# Reading a nanobody interface, substitution by substitution

The binder covers a mostly helical surface on a bacterial RNA polymerase sigma-70 region 4 domain-containing protein. The binder is a 113-residue nanobody, and both chains are numbered sequentially, without an antibody numbering scheme.

Target: MPLDELQRIEIAIELDKGVSHEELANKFSTSASELKEIENLLRKKDVSSKHKVHRKKKSEIDRGQIIQKLMRGELPEKISEHFEVSLKVLKRWAKEEGILCHKSWSELTATEKKEIQALREDGESWEEIARAYQLHLEVEELIPPLPYQALSAAEVGLLMEIFKTMPKISISGACQLASKAGMELNPKAVASYKRRWSNFHYLS

Starting nanobody: DVQLVESGGGLVQPGGSLRLSCAASESIRGVLVLAWYRQGPGEQRELVAVIVRETATDYADSVKGRFTISRDNAKNMVYLLMSNLRPEDTAVYYCNRSPDEPWGQGTQVTVSS

Structure prediction before any mutation:
Amino acid sequence: MPLDELQRIEIAIELDKGVSHEELANKFSTSASELKEIENLLRKKDVSSKHKVHRKKKSEIDRGQIIQKLMRGELPEKISEHFEVSLKVLKRWAKEEGILCHKSWSELTATEKKEIQALREDGESWEEIARAYQLHLEVEELIPPLPYQALSAAEVGLLMEIFKTMPKISISGACQLASKAGMELNPKAVASYKRRWSNFHYLS
Amino acid sequence: DVQLVESGGGLVQPGGSLRLSCAASESIRGVLVLAWYRQGPGEQRELVAVIVRETATDYADSVKGRFTISRDNAKNMVYLLMSNLRPEDTAVYYCNRSPDEPWGQGTQVTVSS
Repeated sequence: MPLDELQRIEIAIELDKGVSHEELANKFSTSASELKEIENLLRKKDVSSKHKVHRKKKSEIDRGQIIQKLMRGELPEKISEHFEVSLKVLKRWAKEEGILCHKSWSELTATEKKEIQALREDGESWEEIARAYQLHLEVEELIPPLPYQALSAAEVGLLMEIFKTMPKISISGACQLASKAGMELNPKAVASYKRRWSNFHYLS
Repeated sequence: DVQLVESGGGLVQPGGSLRLSCAASESIRGVLVLAWYRQGPGEQRELVAVIVRETATDYADSVKGRFTISRDNAKNMVYLLMSNLRPEDTAVYYCNRSPDEPWGQGTQVTVSS
């Protein structure tokens, strides 16, 4: 059966990696003579116009690898950084191939970002959040950390004891008491901690 | 395990003063929060005063300006200085490091003419 252009490119990549002709013939259901032809074309291009062939070959190989990664649902931003290809170009290629791209963090509205962070503070699983907002699972790596995550172990220990003793204390009251005790705390971080602490202990 | 024993309660006239003491069985140096609570007749136990680390204090509104909490790490003691006492301050007073720790016997304060 004849090989299409993408199959020929994939074979060329595998030959360059040193994969055997026997292995490739089985994988692509093709003949040793077809593989030899591809290998000869690579050698010919290397000798006569190596710089030009190298540039074109790399671009065609990069697109093929990029499309495979997009089909597997890998994060377009990471692919863009790795291959040094703009996100605009990646999304155009995905559209040309009929690949549905999940949203990236940057494509969400400010309201949606706020909702996602609130759900994370409530302890919702990232998998459920990503499904609800049509996000890649790897987008979690791009999300700003929750404010309470900036607190040190000592700061968390003090806040835990304050909230245990005074569960109705206000955020400002807790910050004032901590400040009197020698710890200057960010009110956003304290509020974030109290929300997570209350949900954990209340909902147990 | 730190045991806390309250003492210093008694009968006092309105406007009088008392100093309650809370003796710890072990060092309190590393204890972040220490507090006094009280439970009046037929009432729930309520927080009266708290000391956070060495010097940071807070008080229930009903006792602000009249009560002072302090700690002495060298003596393993927590104190509650009560002044200008009122009949509504009548209660059993408890010292504890956290509401989820075991409670002591407390010390009775009775304010009556």

The target offers Leu158, Glu161, Ile162, Lys164 and Thr165 on one helical stretch, Met166 and Pro167 in a loop, and Leu177, Lys180 and Ala181 on another helical stretch. The nanobody meets this surface mainly through its three binding loops, CDR1, CDR2 and CDR3.

Every structure, gain and loss described here is computed, not measured. Substitutions are always in the nanobody, and each round is compared with the current lead, initially the starting design.

## Round 1: V50F and P99L

Before ordering V50F with P99L, should we expect binding to suffer?

Prediction: Yes, severely. In the lead, Val50 in CDR2 rests on target Met166, and Pro99 in CDR3 on target Lys164 and Thr165. The variant has no reliable pose. Both replacements are larger, so crowding is plausible.

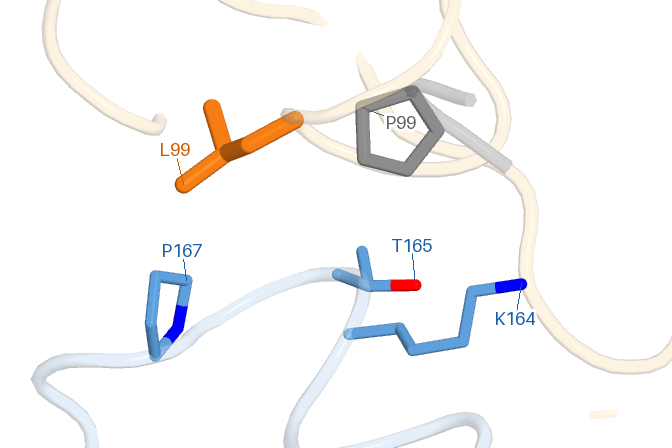
P99L near target Lys164, Thr165 and Pro167, with the old side chain gray, the new one orange and target residues blue. Throughout, dashed lines are the polar contacts of just the one model drawn; a bond that most other predictions lack is treated as absent in the text.

## Round 2: L32Q and P99A

How does L32Q with P99A compare with the current lead?

Prediction: It probably outperforms it, and both substitutions carry forward. Gln32 in CDR1 keeps leucine's contacts with target Leu158 and Glu161, and its amide may better suit the acidic neighbor. Ala99 only grazes target Lys164 and Thr165, while framework Leu47 loses Thr165. Neither substitution can be credited alone.

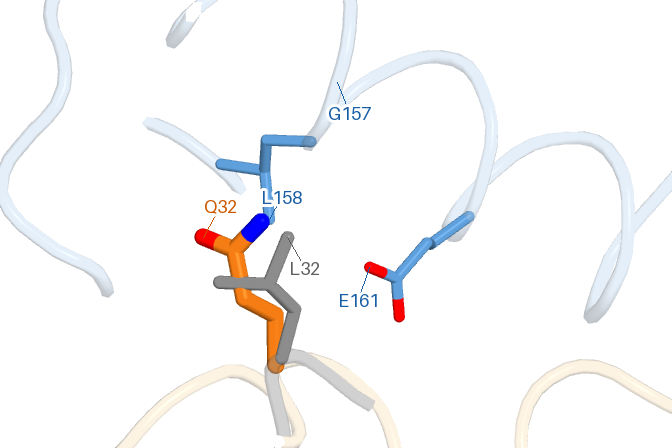
L32Q beside target Gly157, Leu158 and Glu161.

## Round 3: Q32L and R53G

Would we regret ordering Q32L with R53G?

Prediction: Probably; binding gets much worse. No dependable pose emerges. Leucine undoes the polar change at 32, while glycine removes CDR2's Arg53, which lies against target Ala181 and hydrogen-bonds to its backbone. The starting design docks with Leu32, making the missing arginine the likelier cause.

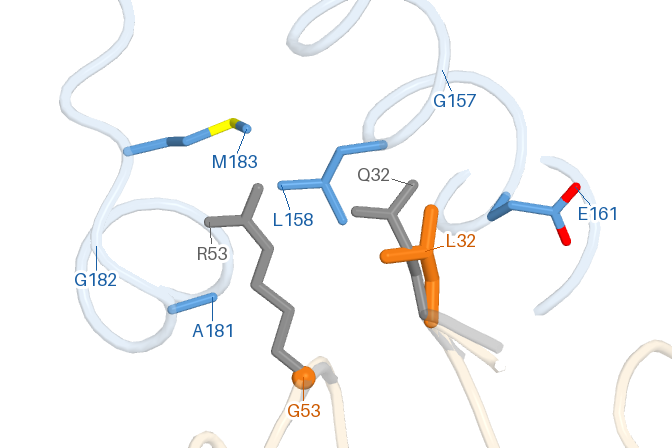
Q32L and R53G with target Leu158, Glu161 and Ala181.

## Round 4: D58F and S98L

True or false: D58F with S98L favors binding?

Prediction: False; it strongly disfavors binding. In the lead, Asp58 in CDR2 brushes target Leu177, and Ser98 in CDR3 brushes target Lys164 and Thr165. Hydrophobic replacements yield no trustworthy pose, so light contact need not mean room to grow.

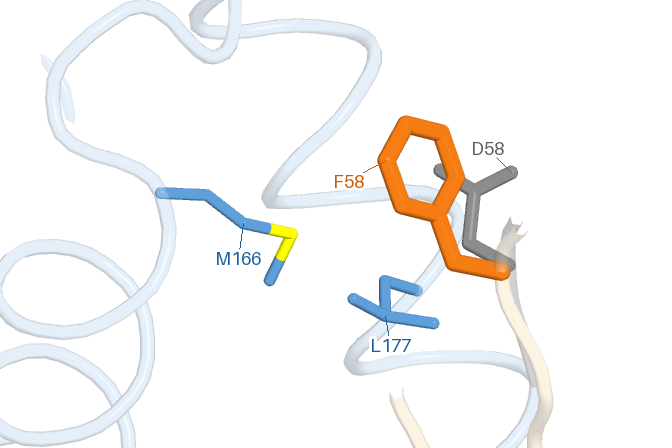
D58F laid onto the earlier pose, near target Met166 and Leu177.

## Round 5: V52F and S98L

What do V52F and S98L do to binding?

Prediction: Binding becomes much weaker. Val52 in CDR2 fits against target Leu177 and Ala181, where an aromatic ring may be too large. The variant cannot be placed reliably, and Leu98 could share the blame.

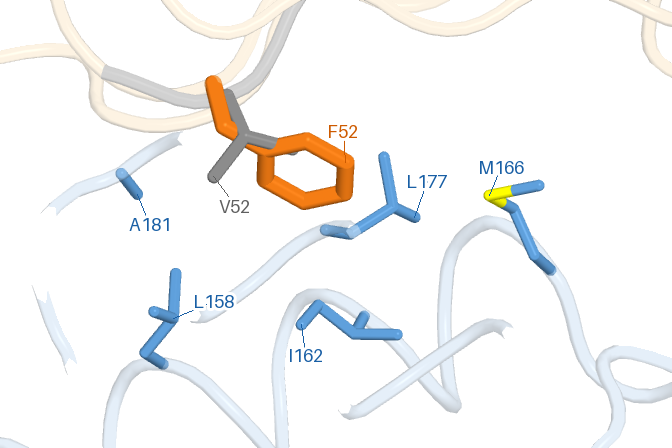
V52F among target Leu158, Leu177 and Ala181.

## Round 6: A35Q and V50M

Before A35Q and V50M go on the order sheet, do they hurt binding?

Prediction: Yes, greatly. The lead's Ala35 in CDR1 skims target Thr165, and Val50 sits on target Met166 and Leu177. Both side chains lengthen, perhaps holding the surfaces apart, and no convincing pose results.

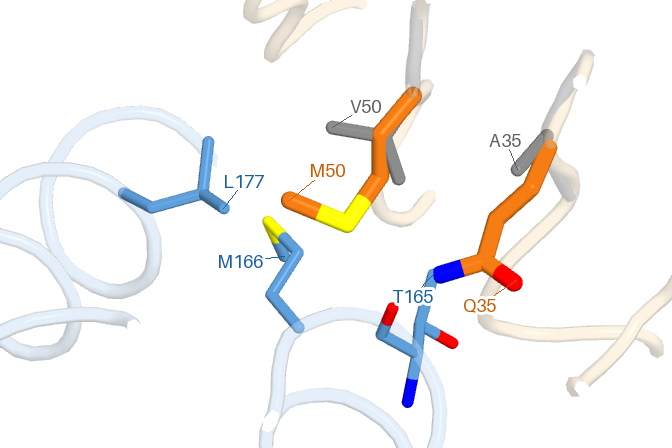
V50M and A35Q laid onto the earlier pose, near target Thr165, Met166 and Leu177.

## Round 7: V33F and A99I

How does V33F with A99I measure up to the current lead?

Prediction: It probably falls far short. Phe33 in CDR1 keeps valine's contacts with target Glu161, Ile162 and Thr165, and Ile99 presses on target Lys164. The nanobody's Tyr37 and Leu47 gain Thr165 and its Asp58 gains Met166, but Gln32 loses Leu158. The added bulk may shift the fit unfavorably despite the new contacts.

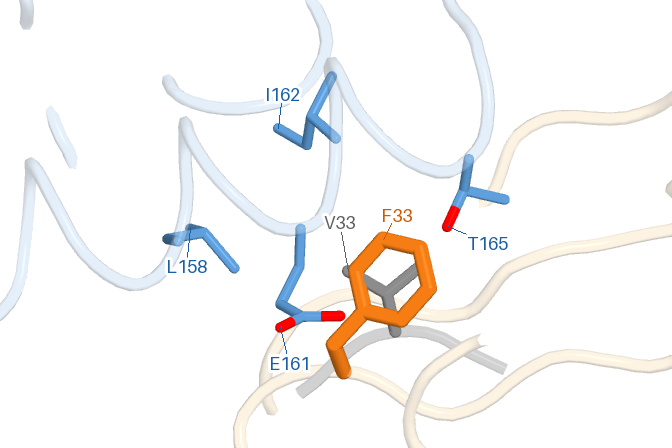
V33F beside target Glu161, Ile162 and Thr165.

## Round 8: T57D and S98L

Is T57D with S98L an order we would regret?

Prediction: Probably; binding drops sharply. Where CDR2's Thr57 only grazes the target, Asp57 makes a backbone hydrogen bond to its Lys180. Leu98 settles against target Lys164, which serine just brushes. These apparent gains do not explain the loss.

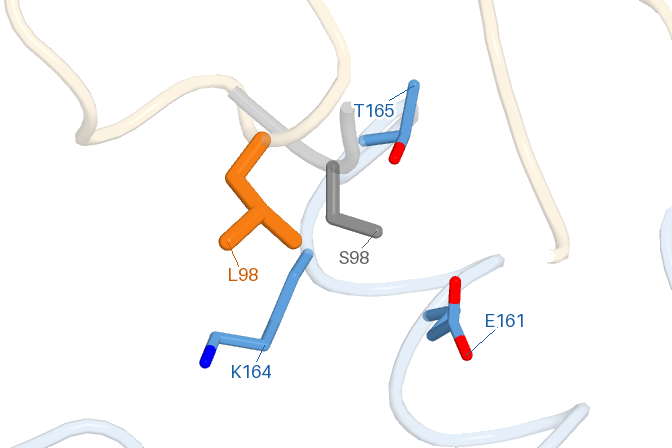
S98L near target Glu161, Lys164 and Thr165.

## Round 9: V33R and A56I

True or false: V33R with A56I improves on the current lead?

Prediction: False; binding is far poorer. Arginine puts a long, charged chain where Val33 meets target Ile162 and its neighbors. Isoleucine enlarges CDR2's Ala56, which nestles against target Lys180 and Ala181. Either could explain the lack of a reliable pose.

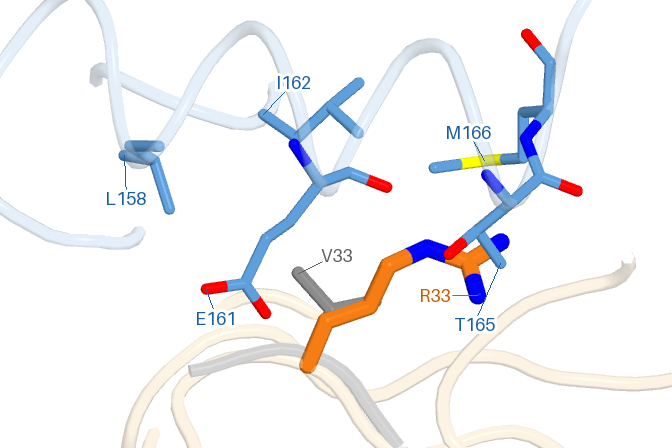
V33R laid onto the earlier pose, near target Glu161, Ile162 and Thr165.

## Round 10: V33K and R97M

What consequence do V33K and R97M have for binding?

Prediction: It weakens greatly, with no credible pose. Lysine might seem to complement target Glu161, but it sacrifices valine's compact, nonpolar fit against target Ile162. Methionine also removes the charge of CDR3's Arg97, which lightly touches Glu161.

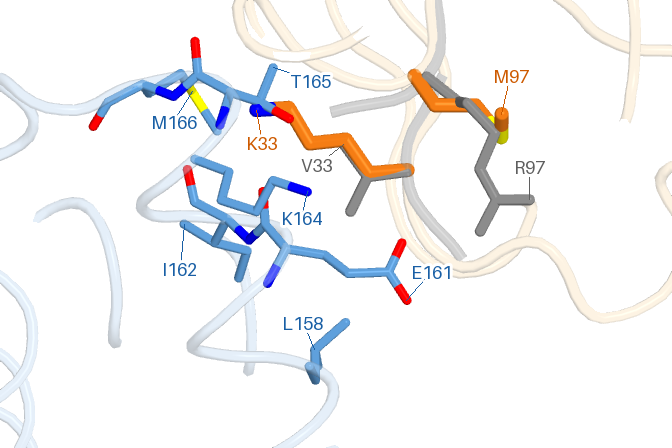
V33K and R97M laid onto the earlier pose, near target Glu161, Ile162 and Lys164.

## Round 11: V50T and A56F

Before ordering V50T with A56F, should we expect harm to binding?

Prediction: Yes, a great deal, and the pose is uncertain. Threonine matches Val50 in size but brings a hydroxyl to the nonpolar target pair Met166 and Leu177. Phenylalanine may overfill Ala56's place against target Lys180 and Ala181.

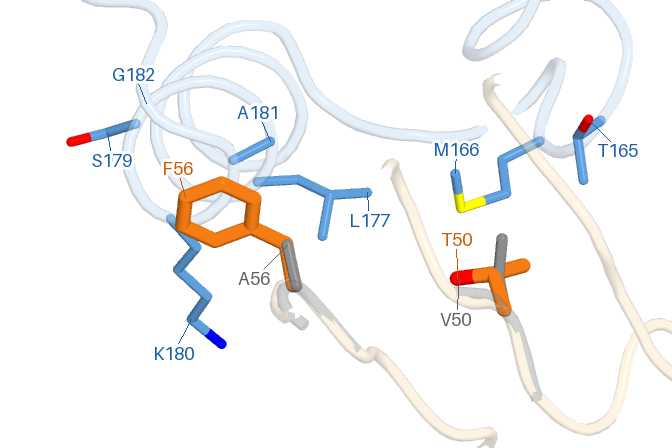
A56F and V50T laid onto the earlier pose, near target Met166, Leu177, Lys180 and Ala181.

## Round 12: A35T and V52W

How does A35T with V52W compare with the current lead?

Prediction: It probably does far worse, and it lacks a dependable pose. Threonine modestly enlarges Ala35 beside target Thr165. Tryptophan greatly enlarges Val52 against target Leu177 and Ala181, which, with round 5, suggests limited space there.

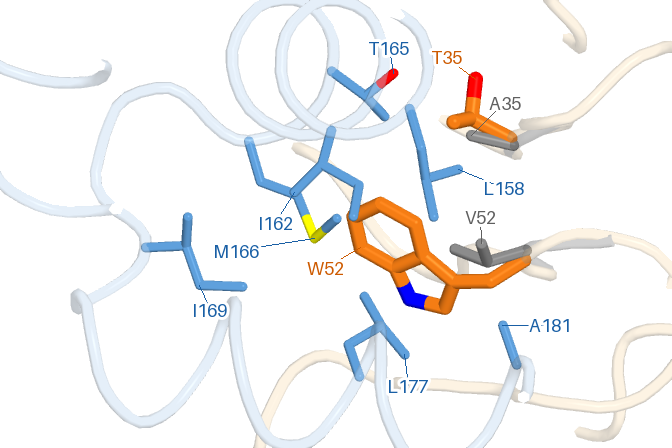
V52W and A35T laid onto the earlier pose, near target Thr165, Leu177 and Ala181.

## Round 13: R53P and S98T

Would we regret ordering R53P with S98T?

Prediction: Probably; binding falls steeply. Proline cannot supply Arg53's hydrogen bond to target Ala181 and may distort CDR2. Threonine is a milder change beside target Lys164, though it cannot be cleared without a reliable pose or a separate test.

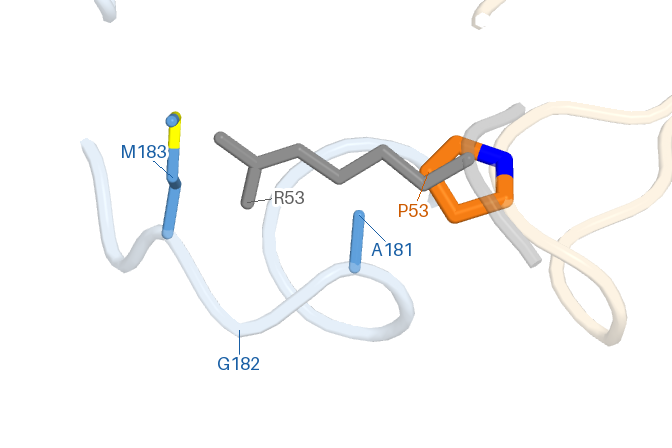
R53P near target Ala181, Gly182 and Met183.

## Round 14: Q32M and R53L

True or false: Q32M with R53L favors binding?

Prediction: False; it disfavors binding. Met32 keeps glutamine's contacts and adds target Gly157. Leu53 touches target Leu158 and Ala181 but lacks arginine's hydrogen bond, and the nanobody's Val52 loses Ala181. Extra nonpolar contact apparently does not repay the lost polar groups.

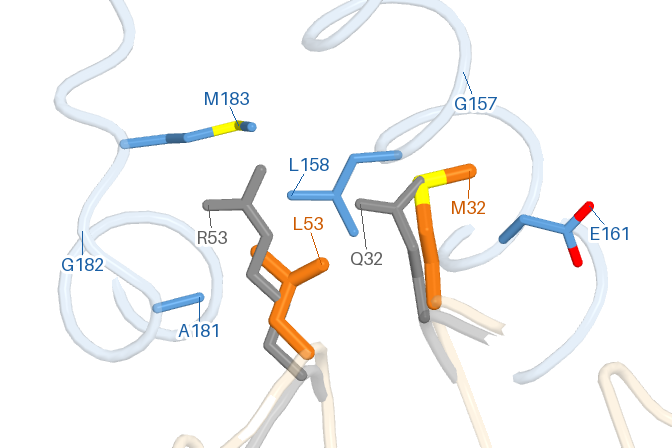
Q32M and R53L with target Gly157, Leu158, Glu161 and Ala181.

## Round 15: G30A and E101G

What happens to binding with G30A and E101G?

Prediction: It becomes much stronger, and both carry forward. Ala30 in CDR1 just reaches target Glu161, whereas glycine has no steady contact. Position 101 in CDR3 has none before or after. Direct contacts explain little, so the pair may act through loop shape or reduced negative charge. In this new lead, Gln32 and Val33 hydrogen-bond to Glu161.

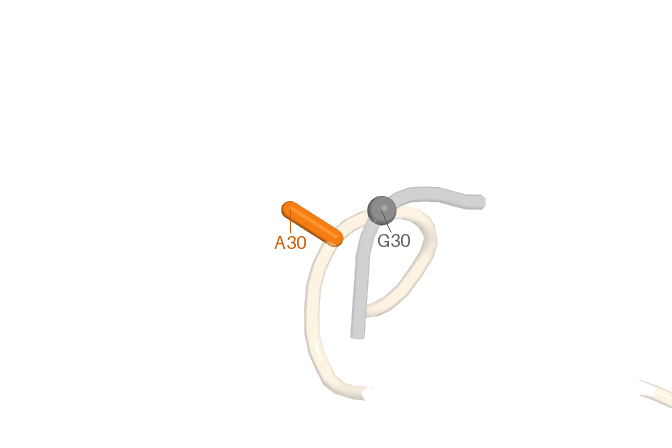
G30A, with no target residue close enough to be drawn.

## Round 16: A30E and Q32Y

Before A30E and Q32Y go on the order sheet, do they hurt binding?

Prediction: Yes, binding suffers. Tyr32 adds contact with target Gly157 and keeps the backbone hydrogen bond to target Glu161, but loses glutamine's side-chain bond to it. Glu30, like alanine, only grazes Glu161, yet may repel it.

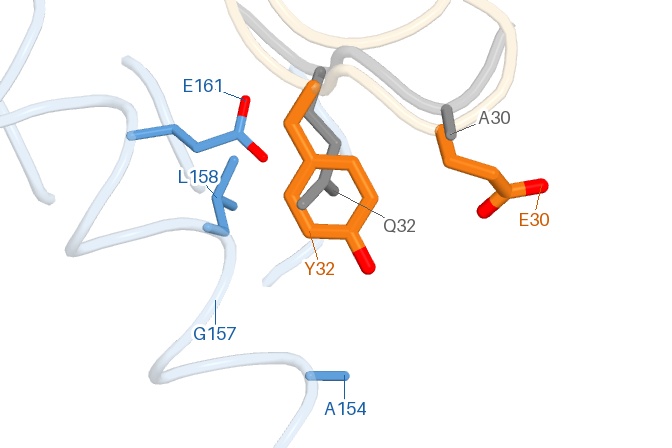
Q32Y and A30E near target Gly157, Leu158 and Glu161.

## Round 17: V33R and A56D

How does V33R with A56D fare against the current lead?

Prediction: It probably does far worse. Val33 and Ala56 give way to charges that could in principle pair with target Glu161 and Lys180, respectively. No reliable pose appears, suggesting that close fit matters more here than matching charges.

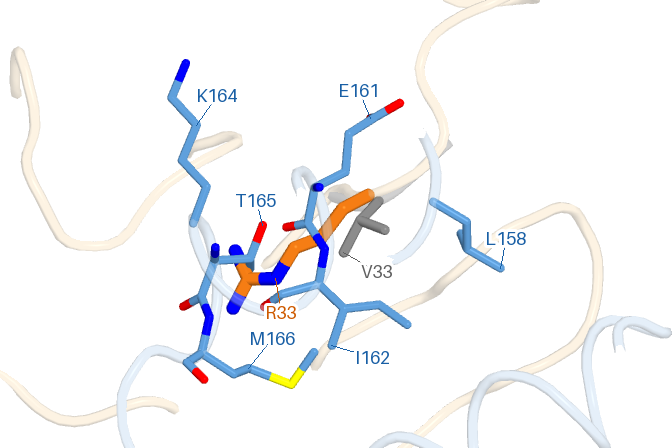
V33R laid onto the earlier pose, near target Glu161, Ile162 and Thr165.

## Round 18: Q32K and T57M

Is Q32K with T57M an order we would regret?

Prediction: Probably; binding gets worse. Lys32 trades glutamine's side-chain hydrogen bond for a salt bridge with target Glu161. Met57 retains threonine's backbone bond to target Lys180, but Arg53 no longer lies against target Ala181. The salt bridge may not offset that loss.

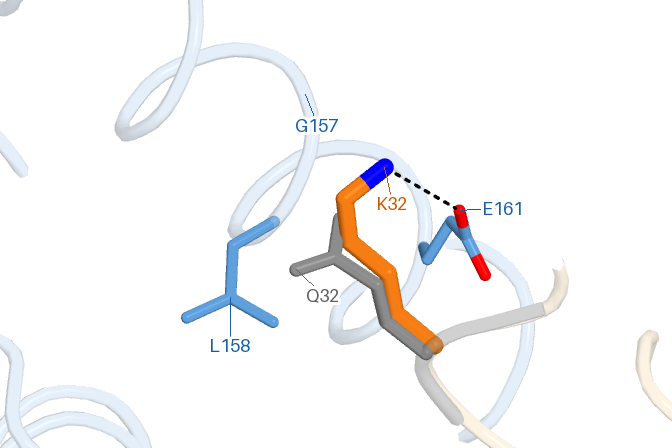
Q32K beside target Gly157, Leu158 and Glu161.

## What this target wants from a binder

The best design comes from round 15 and carries G30A, L32Q, P99A and E101G. It is predicted to bind far better than the start, with a confidently modelled interface.

Final nanobody: DVQLVESGGGLVQPGGSLRLSCAASESIRAVQVLAWYRQGPGEQRELVAVIVRETATDYADSVKGRFTISRDNAKNMVYLLMSNLRPEDTAVYYCNRSADGPWGQGTQVTVSS

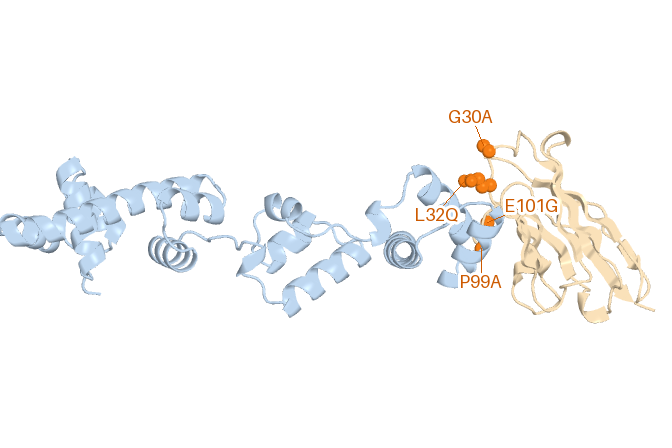
The final complex, with the target pale blue, the nanobody pale orange and side chains that differ from the start as orange spheres.

The predictions favor compact, nonpolar side chains at the center: Val33 on target Ile162 and Thr165, Val50 and Leu47 on Met166, Val52 on Leu177 and Ala181, and Ala56 on Lys180 and Ala181.

Around these, they favor hydrogen bonds: Gln32 to target Glu161, Arg53 to the Ala181 backbone, Tyr37 and Arg97 to Thr165, and Thr57 to Lys180. Small CDR3 residues complete the fit, with Ser98 against target Lys164 and Ala99 bonding backbone to backbone with Lys164 while resting on Pro167. Ala30 and Gly101 are favored together despite making almost no contact.

The predictions discourage added bulk at 33, 35, 50, 52, 56, 98 and 99, charges at 33 and 56, and replacing Gln32 or Arg53. Because substitutions always come in pairs, these preferences are inferences, and a new contact alone is a poor guide to improvement.